# Editing a minibinder against a PRD domain-containing protein

The starting design is a 72-residue minibinder that lays two helices against a PRD domain-containing protein from Eubacteriales.

Target, possibly a single domain: MELTLRLDILRDAGQLSKENYNKIIQVINYFEEKRGVKLLEDNASMFITHLCSALGRIEENNLVNKLDDVVAQSLKENENYDEALKVAKDLEAVLGEIPDSELDFIVMHVCTLI

Starting binder: MRAAEYRRRKRELLALFRHLVFLFQAYASALASASSEEEEELAWRAYRRADRRMRRVIKEYEEIEEEEAEEQ

Here is the predicted structure of the unmutated complex.
């Protein structure tokens, strides 16, 4: 099942701007074209919904608190961490600069996709 | 009926999205405060469960649209 119905509903409910909708479509295209991963409701619903919320927070400069240092170290020990970080940094071409506190949570979600 | 069902589903999805955002923030707060691994795991599971519920509602919405597309 495609993610576009979720995105359409969030946009129509005022929870996703047209600009951020287009950014998320570009993210979906990135995974398919550059990573060979088709993002669908079954595998990426949490990640896509997280991006919707995170982009809103970044626009409003209302960021989440960064991870505790011990938790951040544990994240770096995830077997997928290095690849997930590379993916998250690649996404900055579409999303813009991702603040450190949001980056860690985006990396955490990407670890569940790869 | 169709229009009312779509409006009901849209309201339900919005409520689920707001709840999902709340549960993520609870999880993020647990991680920021170095809560116990048990508390962090419980918060993660609640966040994941809310997402599965939202996926189920979206699937029901899509099934309604598919049924209407099959009508002549």
């Amino acid at each position: 099942m495609e993610l576009t119905l979720r995105l359409d509903i969030l946009r129509d409910a005022g929870q996703l701007s047209k600009e951020n909708y287009n950014k998320i479509i570009q993210v979906i295209n990135y995974f398919e074209e550059k990573r060979g991963v088709k993002l669908l409701e079954d595998n990426a619903s949490m990640f896509i919904t997280h991006l919707c919320s995170a982009l809103g927070r970044i626009e409003e400069n209302n960021l989440v608190n960064k991870l505790d240092d011990v938790v951040a170290q544990s994240l770096k020990e995830n077997e997928n961490y290095d690849e997930a970080l590379k993916v998250a940094k690649d996404l900055e071409a579409v999303l813009g600069e991702i603040p450190d506190s949001e980056l860690d949570f985006i990396v955490m979600h990407v670890c569940t996709l790869i | 009926m169709r229009a009312a069902e779509y409006r009901r589903r849209k309201r339900e999805l919005l409520a689920l999205f707001r709840h999902l955002v709340f549960l993520f923030q609870a999880y993020a707060s647990a991680l920021a405060s170095a809560s116990s691994e048990e508390e962090e795991e419980l918060a993660w599971r609640a966040y994941r469960r809310a997402d599965r519920r939202m996926r189920r509602v979206i699937k029901e919405y899509e099934e309604i649209e598919e049924e209407e597309a099959e009508e002549q």

On the binder's first helix, F17 meets target L10, Q15 and T49, while L31 nestles among target L67, V71, F105 and M108. On the second, W44 and Y47 rest against target M46, and D51 hydrogen-bonds to target S45. Residues not marked as the target's are the binder's.

Every structure and outcome here is a prediction, with no measurement behind it. Each round edits the incumbent, the best design so far.

## E37L+R55S

Does E37L+R55S damage binding? No, predicted binding improves, and this becomes the incumbent. R55 forms a salt bridge with target D42; the small serine gives that up and hydrogen-bonds to target R6 and E41. Removing a positive charge near target R6 may help. Position 37 has no steady contact either way, though its contribution cannot be separated.

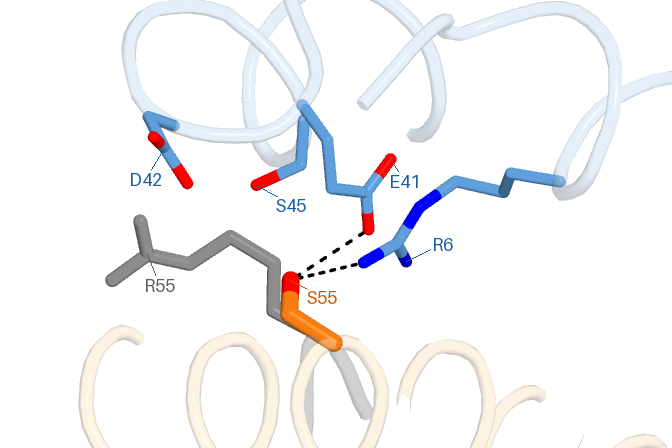
R55S beside target R6, E41, D42 and S45, with the old side chain gray, the new orange and target residues blue. Throughout, dashed lines are the polar contacts of just the one model drawn; only those that persist from model to model count as bonds in the text.

## K10N+D51W

Is K10N+D51W beneficial? No, it is predicted to be severely detrimental. K10 only grazes target D12, but D51 pairs with target R6 and hydrogen-bonds to target S45. The variant cannot be placed reliably, perhaps because tryptophan overfills this polar site.

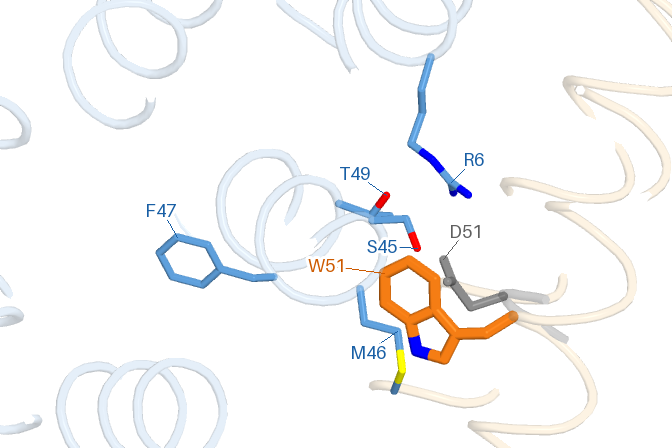
D51W laid onto the earlier pose, near target R6, S45 and M46.

## L31V+E62F

After L31V+E62F, does binding go down? Yes, modelled binding falls. The shorter V31 loses target M108 and a backbone hydrogen bond to target D68. F62 adds target I9 to its contact with target L5, apparently without compensating.

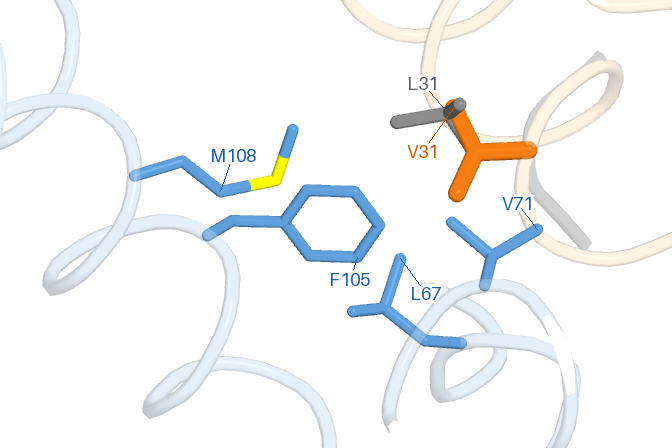
L31V among target L67, V71, F105 and M108.

## A34S+I58V

Does A34S+I58V outperform the incumbent? No, it is predicted to underperform badly. Loop residue 34 loses its faint touch on target D68, V58 lets go of target R6 and I9, and L31 loses its backbone hydrogen bond. Either edit could be responsible.

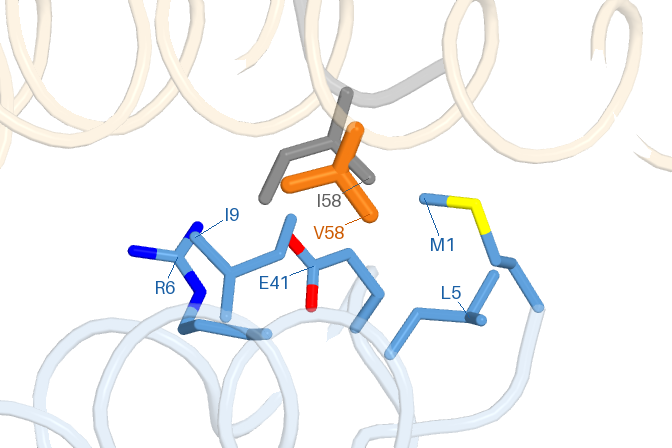
I58V beside target M1, L5, R6 and I9.

## L20I+S55A

Does L20I+S55A harm binding? No, computed binding is about stable, and the incumbent stays. I20 loosens against target T49, and alanine lacks the hydroxyl that bonds to target R6 and E41. Those bonds may matter little, or F17's new contact with target C52 may offset them.

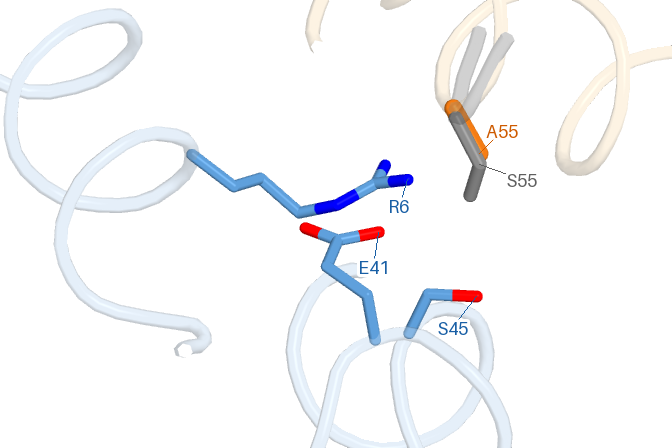
S55A near target R6, E41 and S45.

## F22H+A28E

Can F22H+A28E be called beneficial? Yes, the predicted gain is large, and both edits carry forward. A28 touches target F105; in a shifted pose, E28 hydrogen-bonds to target H50 and forms a salt bridge with target R57. Matching these polar partners is a plausible explanation, since position 22 makes no steady contact, but neither edit is tested alone.

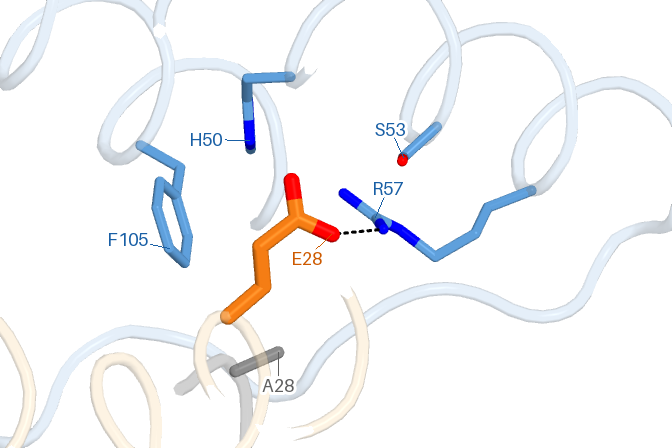
A28E, with the old binder laid onto the new pose, near target H50, S53, R57 and F105.

## L31F+I58M

Does binding drop after L31F+I58M? No, the prediction stays roughly level, so neither edit is kept. F31 holds target F105 and M108 and adds target V71, while M58 retains target L5, R6 and I9. Both sites seem to tolerate these hydrophobic replacements.

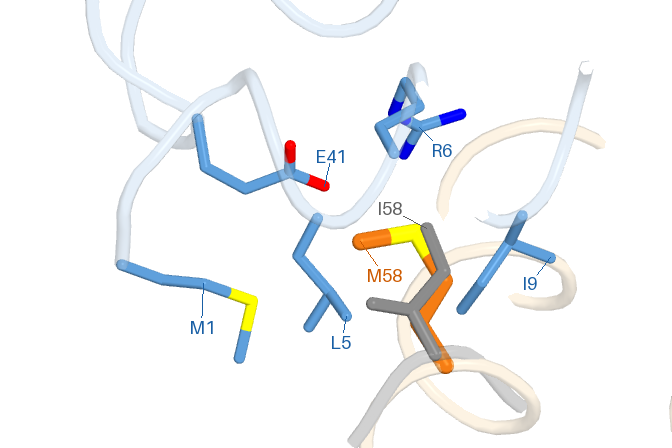
I58M beside target L5, R6 and I9.

## R18L+D51E

Does R18L+D51E beat the incumbent? No, its modelled binding is far worse. Position 18 trades target A13 for target Q15. E51 keeps the salt bridge to target R6, but its extra length brings negative charge close to target E41, which also loses its hydrogen bond with S55. Repulsion may contribute.

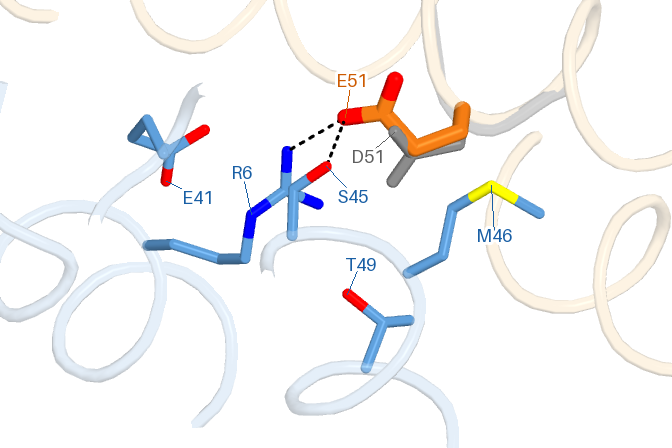
D51E near target R6, E41, S45 and M46.

## D51E+I58F

Does D51E+I58F damage binding? It does; predicted binding suffers greatly. F58 extends its reach to target M1 and E41, but E51 loses the aspartate's bonds to target R6 and S45. Enlarging both residues may crowd the region around that arginine.

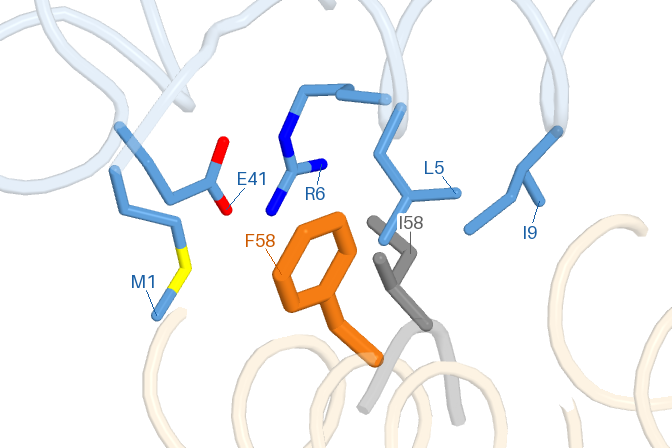
I58F among target M1, L5, R6, I9 and E41.

## F24S+D51Y

Does F24S+D51Y help engage the target? No, it is computed to be highly detrimental. No trustworthy pose emerges. Serine removes the ring that lies against target M46 and T49, while tyrosine puts bulk where aspartate pairs with target R6. Either could upset the fit.

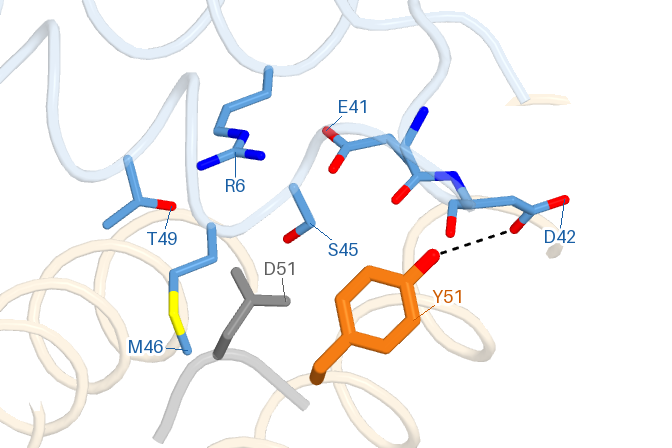
D51Y near target R6, S45, M46 and T49.

## F17L+S55N

Does binding decline with F17L+S55N? Yes, it is expected to weaken. L17 still meets target I9 and L10, though with a smaller side chain. N55 keeps the hydrogen bond to target E41 but not to target R6. Since alanine at 55 is tolerated earlier, that lost bond seems an incomplete explanation.

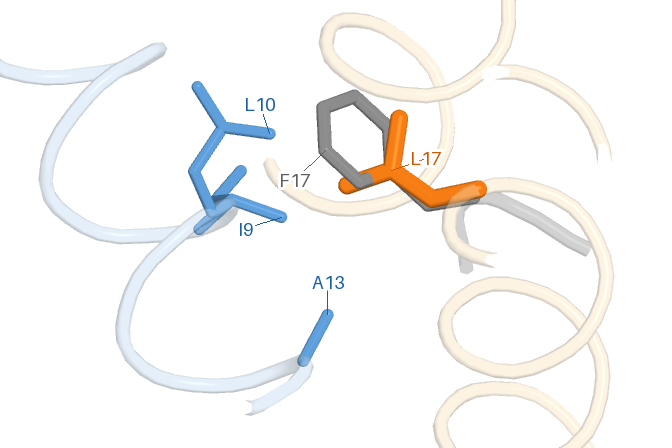
F17L beside target I9, L10 and A13.

## E40N+Y61W

Does E40N+Y61W outperform the incumbent? No, they are predicted to perform alike, and the incumbent remains. Position 40 still touches target V71, and the larger ring at 61 still rests on target I9. Contacts gained elsewhere bring no clear advantage.

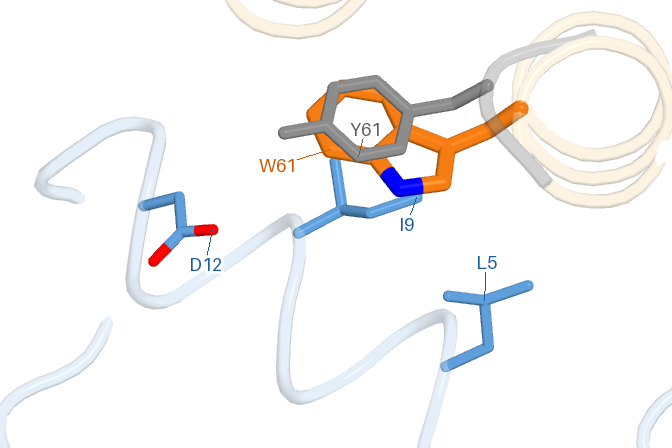
Y61W near target L5, I9 and D12.

## F24L+E40W

Does F24L+E40W hurt binding? It does; modelled binding drops sharply. W40 keeps target V71 and adds target M108, but L24 leaves target M46 and merely brushes target T49. Q25 also loses its hydrogen bond to target S53. Leucine may be too small to replace the ring, or tryptophan may disturb the seating.

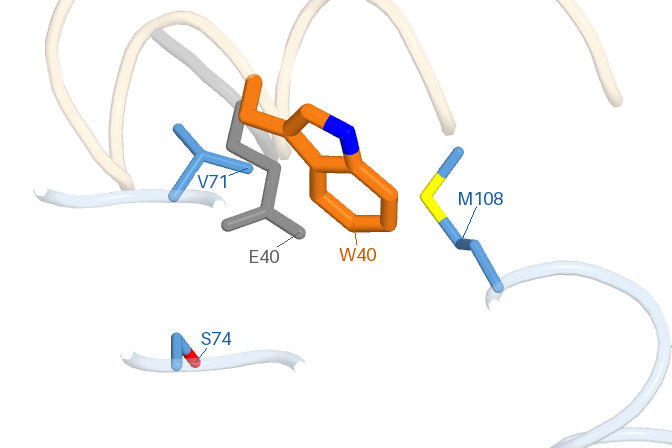
E40W beside target V71, S74 and M108.

## L14I+E62V

Is L14I+E62V an improvement? No, predicted binding is much worse. I14 keeps target A13 but loses target D12, V62 stays on target L5, and the pose shifts. Both new side chains branch near the backbone, which helices tend to disfavor, but the contacts alone do not explain so large a loss.

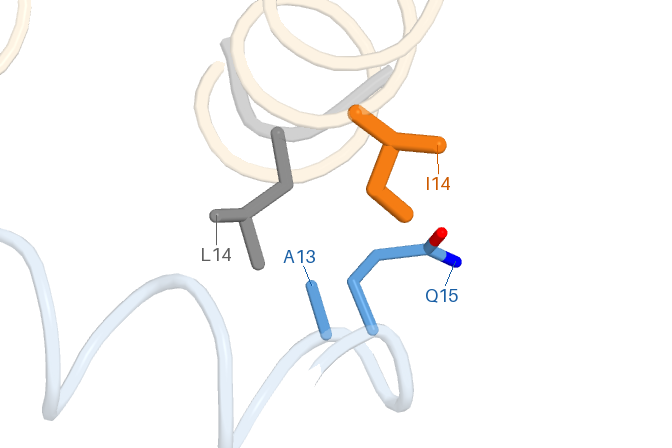
L14I, with the old binder laid onto the new pose, near target A13 and Q15.

## R18K+E40D

After R18K+E40D, does binding go down? No, computed binding stays about level, and the edits are left behind. Both preserve charge. K18 has a lighter touch on target A13 than arginine does, and D40 still meets target V71, suggesting some latitude at these positions.

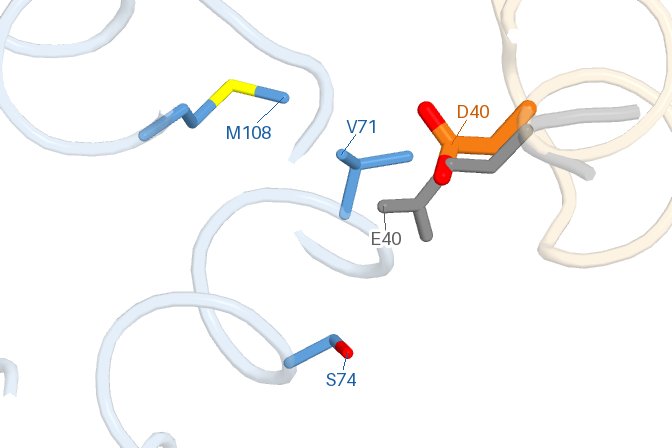
E40D near target V71, S74 and M108.

## S55D+Y61R

Does S55D+Y61R surpass the incumbent? No, it falls far behind in predicted binding. Its placement is uncertain. Aspartate may repel target E41, a hydrogen-bond partner of S55, while arginine puts charge where Y61 covers hydrophobic target I9.

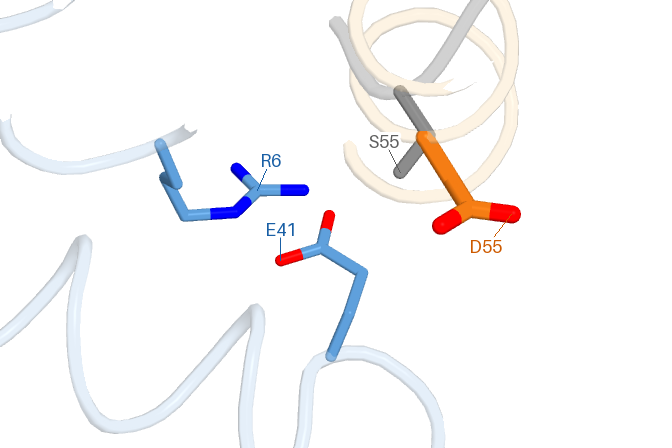
S55D beside target R6 and E41.

## V21F+D51N+I58V

Does V21F+D51N+I58V damage binding? It doesn't; predicted binding improves, and all three edits are kept. V21 reaches only target Q15, whereas F21 also meets target L10, T49, C52 and S53, plausibly filling spare space. N51 gives up the salt bridge but hydrogen-bonds to target R6 and S45, suggesting that size and polarity matter more here than charge.

V58 retains target L5, R6 and I9, unlike in its earlier round, so an edit's contacts can depend on its surroundings. No single edit can claim the gain.

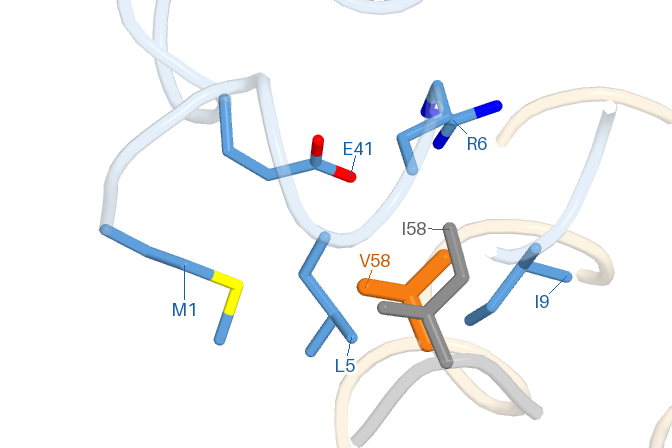
I58V among target L5, R6 and I9.

## What does this target want from a binder?

The best design overall carries V21F+F22H+A28E+E37L+D51N+R55S+I58V and is predicted to bind far better than the start, with a confidently modelled interface.

Final binder: MRAAEYRRRKRELLALFRHLFHLFQAYESALASASSLEEEELAWRAYRRANRRMSRVVKEYEEIEEEEAEEQ

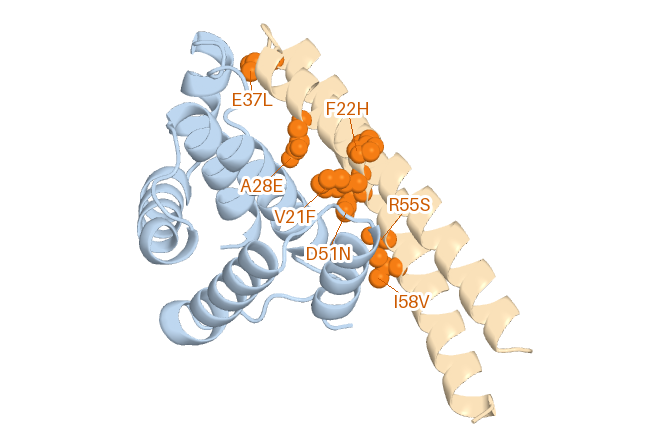
The final complex, with the target pale blue, the binder pale orange and side chains changed from the start as orange spheres.

On the first helix, the predictions favor aromatic rings at 17, 21 and 24, spanning target I9, L10, T49 and C52. Glutamate at 28 complements target H50, S53 and R57. Leucine at 14 and either leucine or phenylalanine at 31 flank this stretch.

On the second helix, W44 and Y47 cover target M46 and H109, although neither is tested by an edit. The predictions favor aspartate or asparagine at 51 for target R6 and S45, a small neutral residue at 55, an aliphatic side chain at 58 and a ring at 61 near target I9.

They disfavor designs that enlarge 51, put negative charge at 55 near target E41, remove the rings at 17 or 24, or replace L14 or L31 with side chains branched near the backbone. Because every round combines edits, each preference remains an inference.